Swapping side chains on a nanobody against ribosome-binding factor A

The target is ribosome-binding factor A from an Elusimicrobiota bacterium: MLSNCREIMKTSPYTRAQRIKSLLHREIAKLLYSMKDPRATNVTITEVKLSADLRDATVYYTVYDKNSLEQVKQMFESSKGYIRSKIAEKLALKHAIQLHFVFDKFLERSTNVLFILDKIKNEKDKR

The starting nanobody, numbered sequentially rather than by an antibody scheme: QVQLVESGGGLVRTGGSLRLSCAASGSISSIDLWKWYRQAPGLQREWIATIVEDGSTFYASSVEGRFTGSRENEETVYLYLNNLEPEDTAVYYCEVSDFDSSANYWGQGTQVTVSS

Backbone model:
């Protein structure tokens, strides 16, 4: 097959970091949904930032009911070890990623617009 | 290109308090995380606090409730050390991370000594 040019496909470190970032977003959201903690069901993950060395992630979230924000913060504090452990199992990474759960005060509206645009652009996983 | 200077260390009695600072200078495009570490003689460096770009803070269990991090501005963070114990004696280091960069920046450290 002369058109087998997979060697020129972009499997760069940038593409791997984007895949891990997306996987973190999805797997953390699934884990929160599967937890039997009512505080976790009020949470939406809005953005994940991931360091280039894959050691640190900032996980931005919002809550449907703002009155429950303090309870959600307490849930993250009490569950941080569990969440980190389960994510490390799922991702099979060399190092467990340190997760920092941050309430998304300023990016909520902007993130919605960018999320829609990114979803359209990243439909084919081109990078 | 980025230089970090920690300051505020010193000698203090058990139960005392100190405020450490970490100031970044140079050409900085963005800082995603500030981290505080400490290293006692003969021991491995220990992570103790993270300050995110939006001012959110996270702590190791060994210091939670006693130490408080805060972001003063885009180039300076503080670490307030309260109710100090002799086990807190160490050199305290600041690290900054730019998530898009492969380089981490570290300061020289500032000595904290807690006497009984």

Every structure and binding effect described here is computed, not measured.

What happens with F99G, given that the binder's F99 in CDR3 rests against target K49, L50, S51 and D56? Predicted affinity decreases sharply, and the starting design remains the template. The candidate cannot be placed reliably on the target, probably because glycine has no side chain to cover that patch.

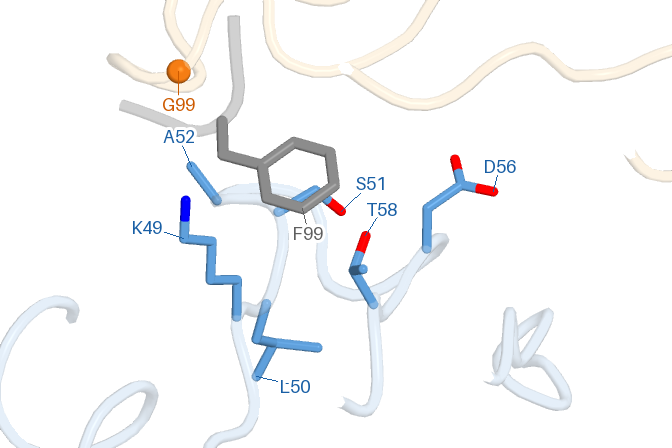
F99G laid onto the earlier pose near target K49, L50, S51 and D56, with the old side chain gray, the new one orange and target residues blue. These views use one predicted model apiece and draw its polar contacts as dashes; only those that persist from model to model count as bonds in the text.

How does F58E fare, when this CDR2 phenylalanine lies against target H100, F101 and V102? Predicted binding is improved, and this becomes the template. E58 forms a salt bridge with target K80 and a hydrogen bond to H100, suggesting that an acid suits this basic neighborhood. The pose also shifts: binder D32 pairs with target K49, and binder E64 no longer sits near the like-charged target E77.

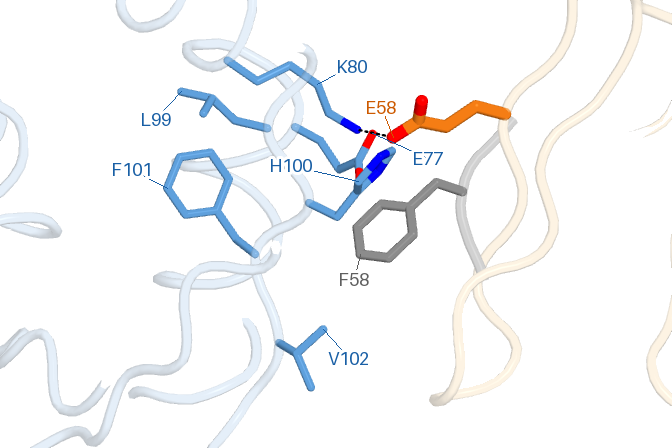
F58E beside target K80, H100, F101 and V102.

Binder D54 touches target V102, and F99 now reaches target A57 as well. What follows from D54Y with F99N? The calculation strongly disfavors the pair and finds no dependable binding arrangement. A small polar amide may cover F99's patch poorly, though the bulky tyrosine could also be responsible.

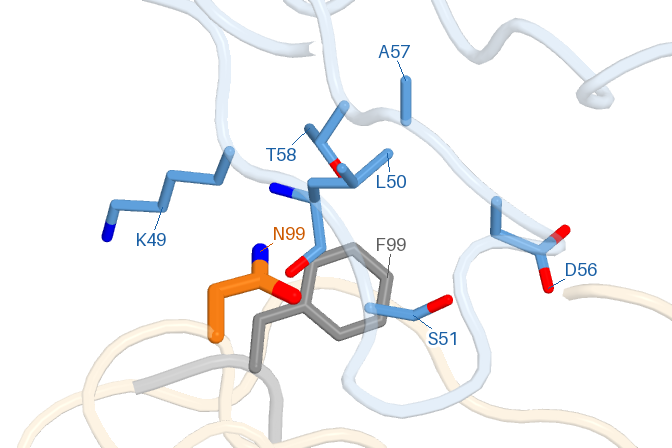
F99N with target K49, L50, S51, D56, A57 and T58.

What about T50K with F99H, replacing a threonine that grazes target H100 and the same phenylalanine? Computed binding goes far down, leaving the pose uncertain. Histidine keeps a ring but is more polar, while lysine brings length and charge to a basic region. Either could be the cause.

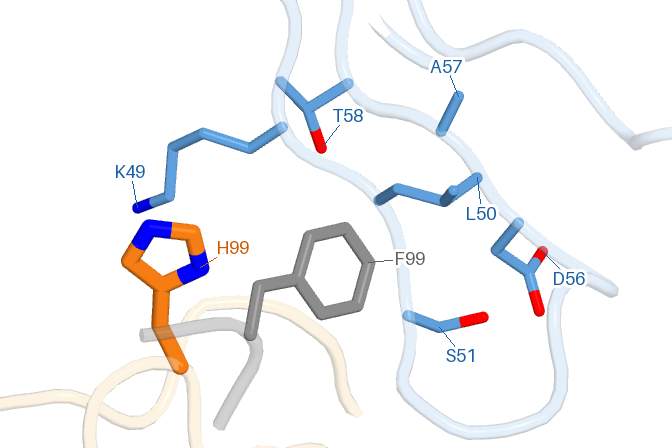
F99H laid onto the earlier pose by target K49, L50, S51 and D56.

The binder's K35 makes a salt bridge with target D56. What do K35W and F99I do together? This candidate underperforms badly in silico and has no trustworthy placement. Tryptophan cannot keep the salt bridge, and branched isoleucine may fit the patch differently from phenylalanine.

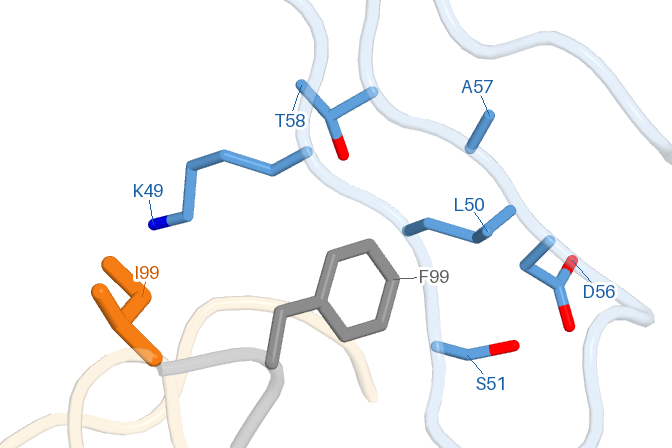
F99I laid onto the earlier pose near target K49, S51 and D56.

Suppose F99I comes instead with D100N, at a binder aspartate paired with target K49? Predicted binding is greatly reduced. I99 touches only K49 of the former patch, and N100 holds no lasting contact. Binder D32 also loses its bridge to K49, hydrogen-bonding to target T58 instead. Lost coverage and lost charge pairing probably both count.

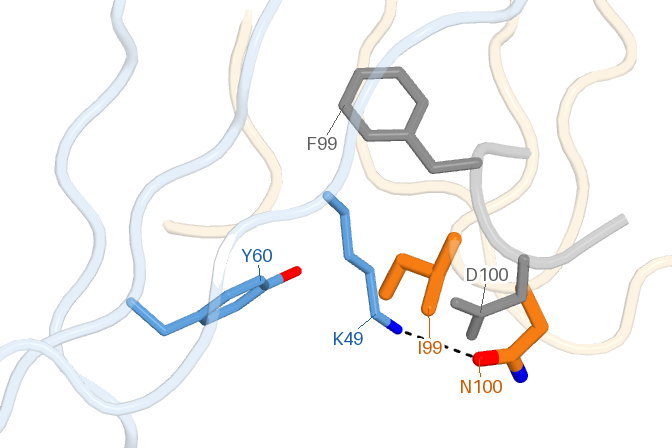
F99I and D100N near target K49 and Y60, with the old binder laid onto the new pose.

Binder L33 in CDR1 contacts target D56 and H100, while N104 brushes target D53. How do L33K and N104A work out? Predicted affinity falls steeply, and no clear pose emerges. Putting a charge in place of a nonpolar interface residue is a plausible cause, but neither swap is tested alone.

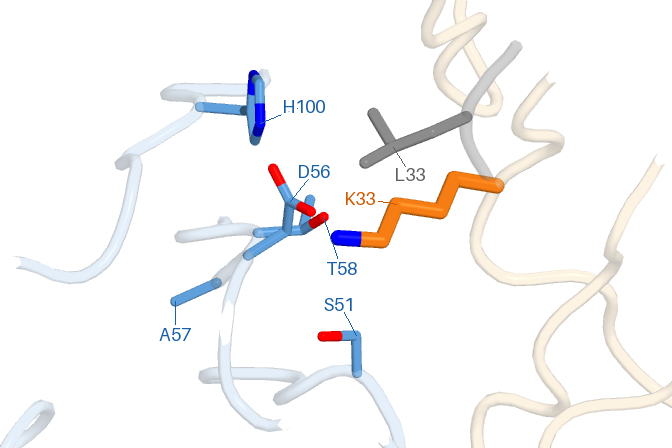
L33K among target S51, D56, T58 and H100.

And L33M with V52F, where binder V52 also leans on target H100? The result is heavily disfavored by the calculation, with no settled position on the target. Both side chains stay nonpolar, so shape may matter, with phenylalanine perhaps too large. No contacts are available to confirm this.

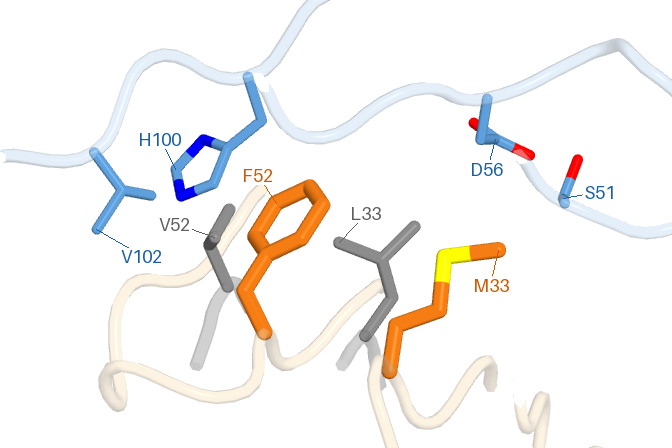
L33M and V52F by target D56, H100 and V102.

Binder D32 and D100 both form salt bridges with target K49. What comes of D32E plus D100P? Computed binding drops by a wide margin. E32 keeps its bridge, but P100 makes no stable contact. Binder F99 slips off target D56 and A57, and E58 loses its hydrogen bond. Proline removes a charge and restricts the backbone, which may distort CDR3.

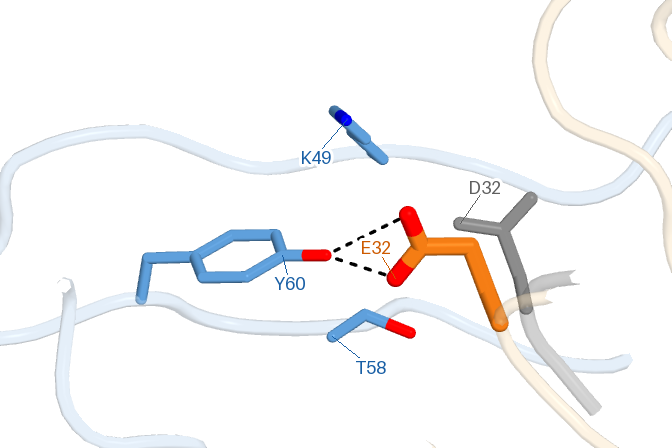
D32E with target K49, T58 and Y60.

What if L33I and F99M replace the leucine on target D56 and H100 and the phenylalanine on K49, L50, S51, D56 and A57? The candidate outperforms the template in silico and takes its place. Both new residues retain those contacts, and binder E58 trades its hydrogen bond to H100 for a second salt bridge, with target R84. Flexible, nonpolar methionine seems able to follow the patch, though the credit cannot be divided between the swaps.

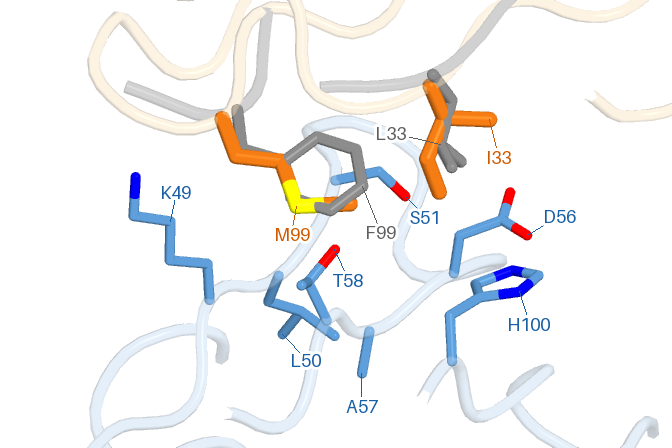
F99M and L33I against target K49, L50, S51, D56 and H100.

Binder E58 now pairs with target K80 and R84, whereas S102 only skims target A52. What is the effect of E58Q with S102F? Predicted binding is essentially unchanged, so the template stays. Neutral Q58 loses both bridges, while F102 settles against target P13, Y14, A17, S51, A52 and L54. The new, largely nonpolar contact may offset the lost charge pairs.

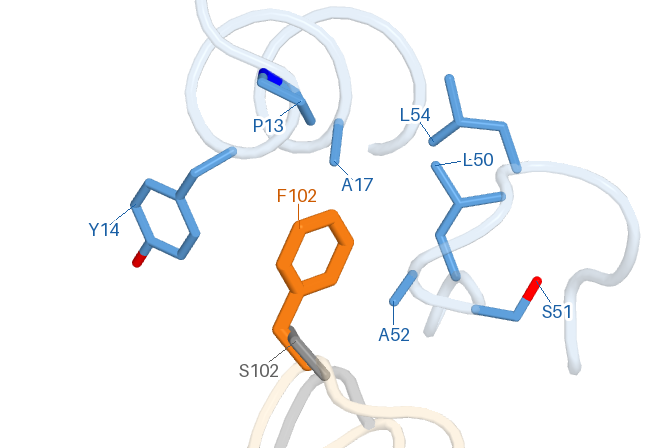
S102F with target P13, Y14, A17, A52 and L54.

How does D32E, at the aspartate bridging to target K49, do alongside S101R, at a serine with no regular target contact? Predicted affinity increases, and both swaps enter the template. E32 keeps the bridge and also lies against target K49 and T58, while binder I33 moves from target D56 to T58. Glutamate's extra reach may help, and the earlier loss with D32E now points toward D100P. R101 has no persistent contact, so any contribution from it is unexplained.

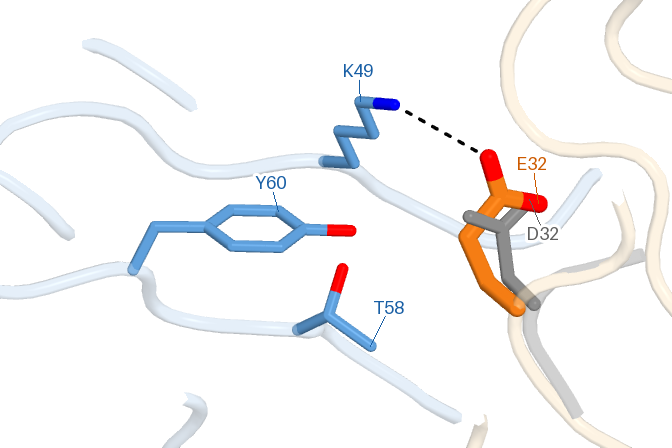
D32E beside target K49, T58 and Y60.

Binder S102 lightly touches target A52, and N104 lightly touches S51, A52 and D53. Where do S102D and N104Y lead? Computed binding goes down. The pose shifts, with D102 against A52 and Y104 against A52 and D53. The closer contacts do not explain the loss, although an added acid near target D53 could be unfavorable.

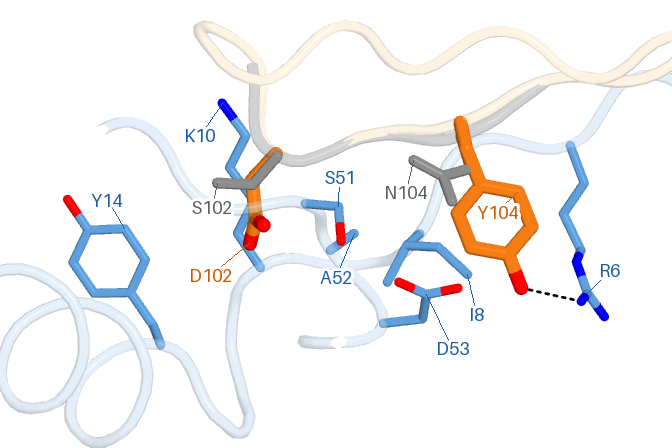
N104Y and S102D near target S51, A52 and D53, with the old binder laid onto the new pose.

What of T50H with M99N, when binder T50 just reaches target H100 and M99 spans K49 to S51 and D56 to T58? The calculation strongly disfavors this candidate and cannot position it with confidence. Asparagine again may be too short and polar for position 99, though histidine might also crowd target H100.

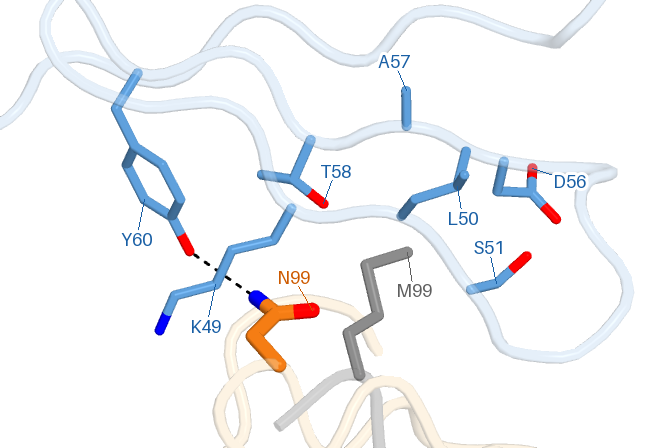
M99N with target K49, L50, S51, D56, A57 and T58.

What does E58F do, putting the original phenylalanine in place of the glutamate paired with target K80 and R84? Predicted binding is reduced, and the template is kept. F58 makes only glancing contact with K80 and H100. As a lone swap, it supports the inference that this site prefers a negative charge.

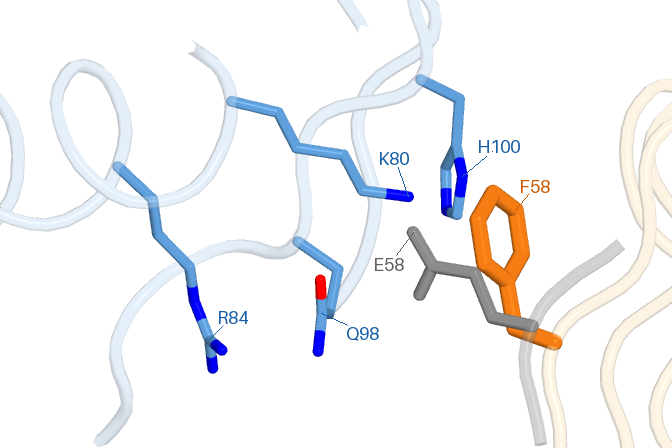
E58F near target K80, R84, Q98 and H100.

The best design carries D32E, L33I, F58E, F99M and S101R, with predicted binding far above the start and a confidently modelled interface: QVQLVESGGGLVRTGGSLRLSCAASGSISSIEIWKWYRQAPGLQREWIATIVEDGSTEYASSVEGRFTGSRENEETVYLYLNNLEPEDTAVYYCEVSDMDRSANYWGQGTQVTVSS

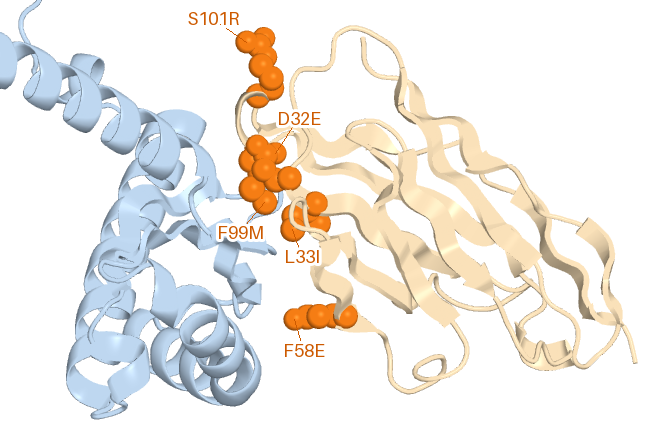
The final complex, with the target pale blue, the binder pale orange and side chains that differ from the start as orange spheres.

The predictions favor a binder that matches this target's charges and covers the strands between them. They favor glutamate at binder position 58 for target K80 and R84, acids at 32 and 100 for target K49, and keeping K35 opposite target D56. Position 99 does best with a sizable nonpolar side chain, methionine or phenylalanine, across target K49 to S51 and D56 to T58. Compact nonpolar residues at 33 and 52 suit target H100, and phenylalanine at 102 may offer an extra foothold near target Y14.

They argue against glycine at 99 and phenylalanine at 58. With less certainty, since these swaps come in pairs, they also discourage polar or branched residues at 99, removing the charge at 35 or 100, and added bulk at 50, 52 or 54.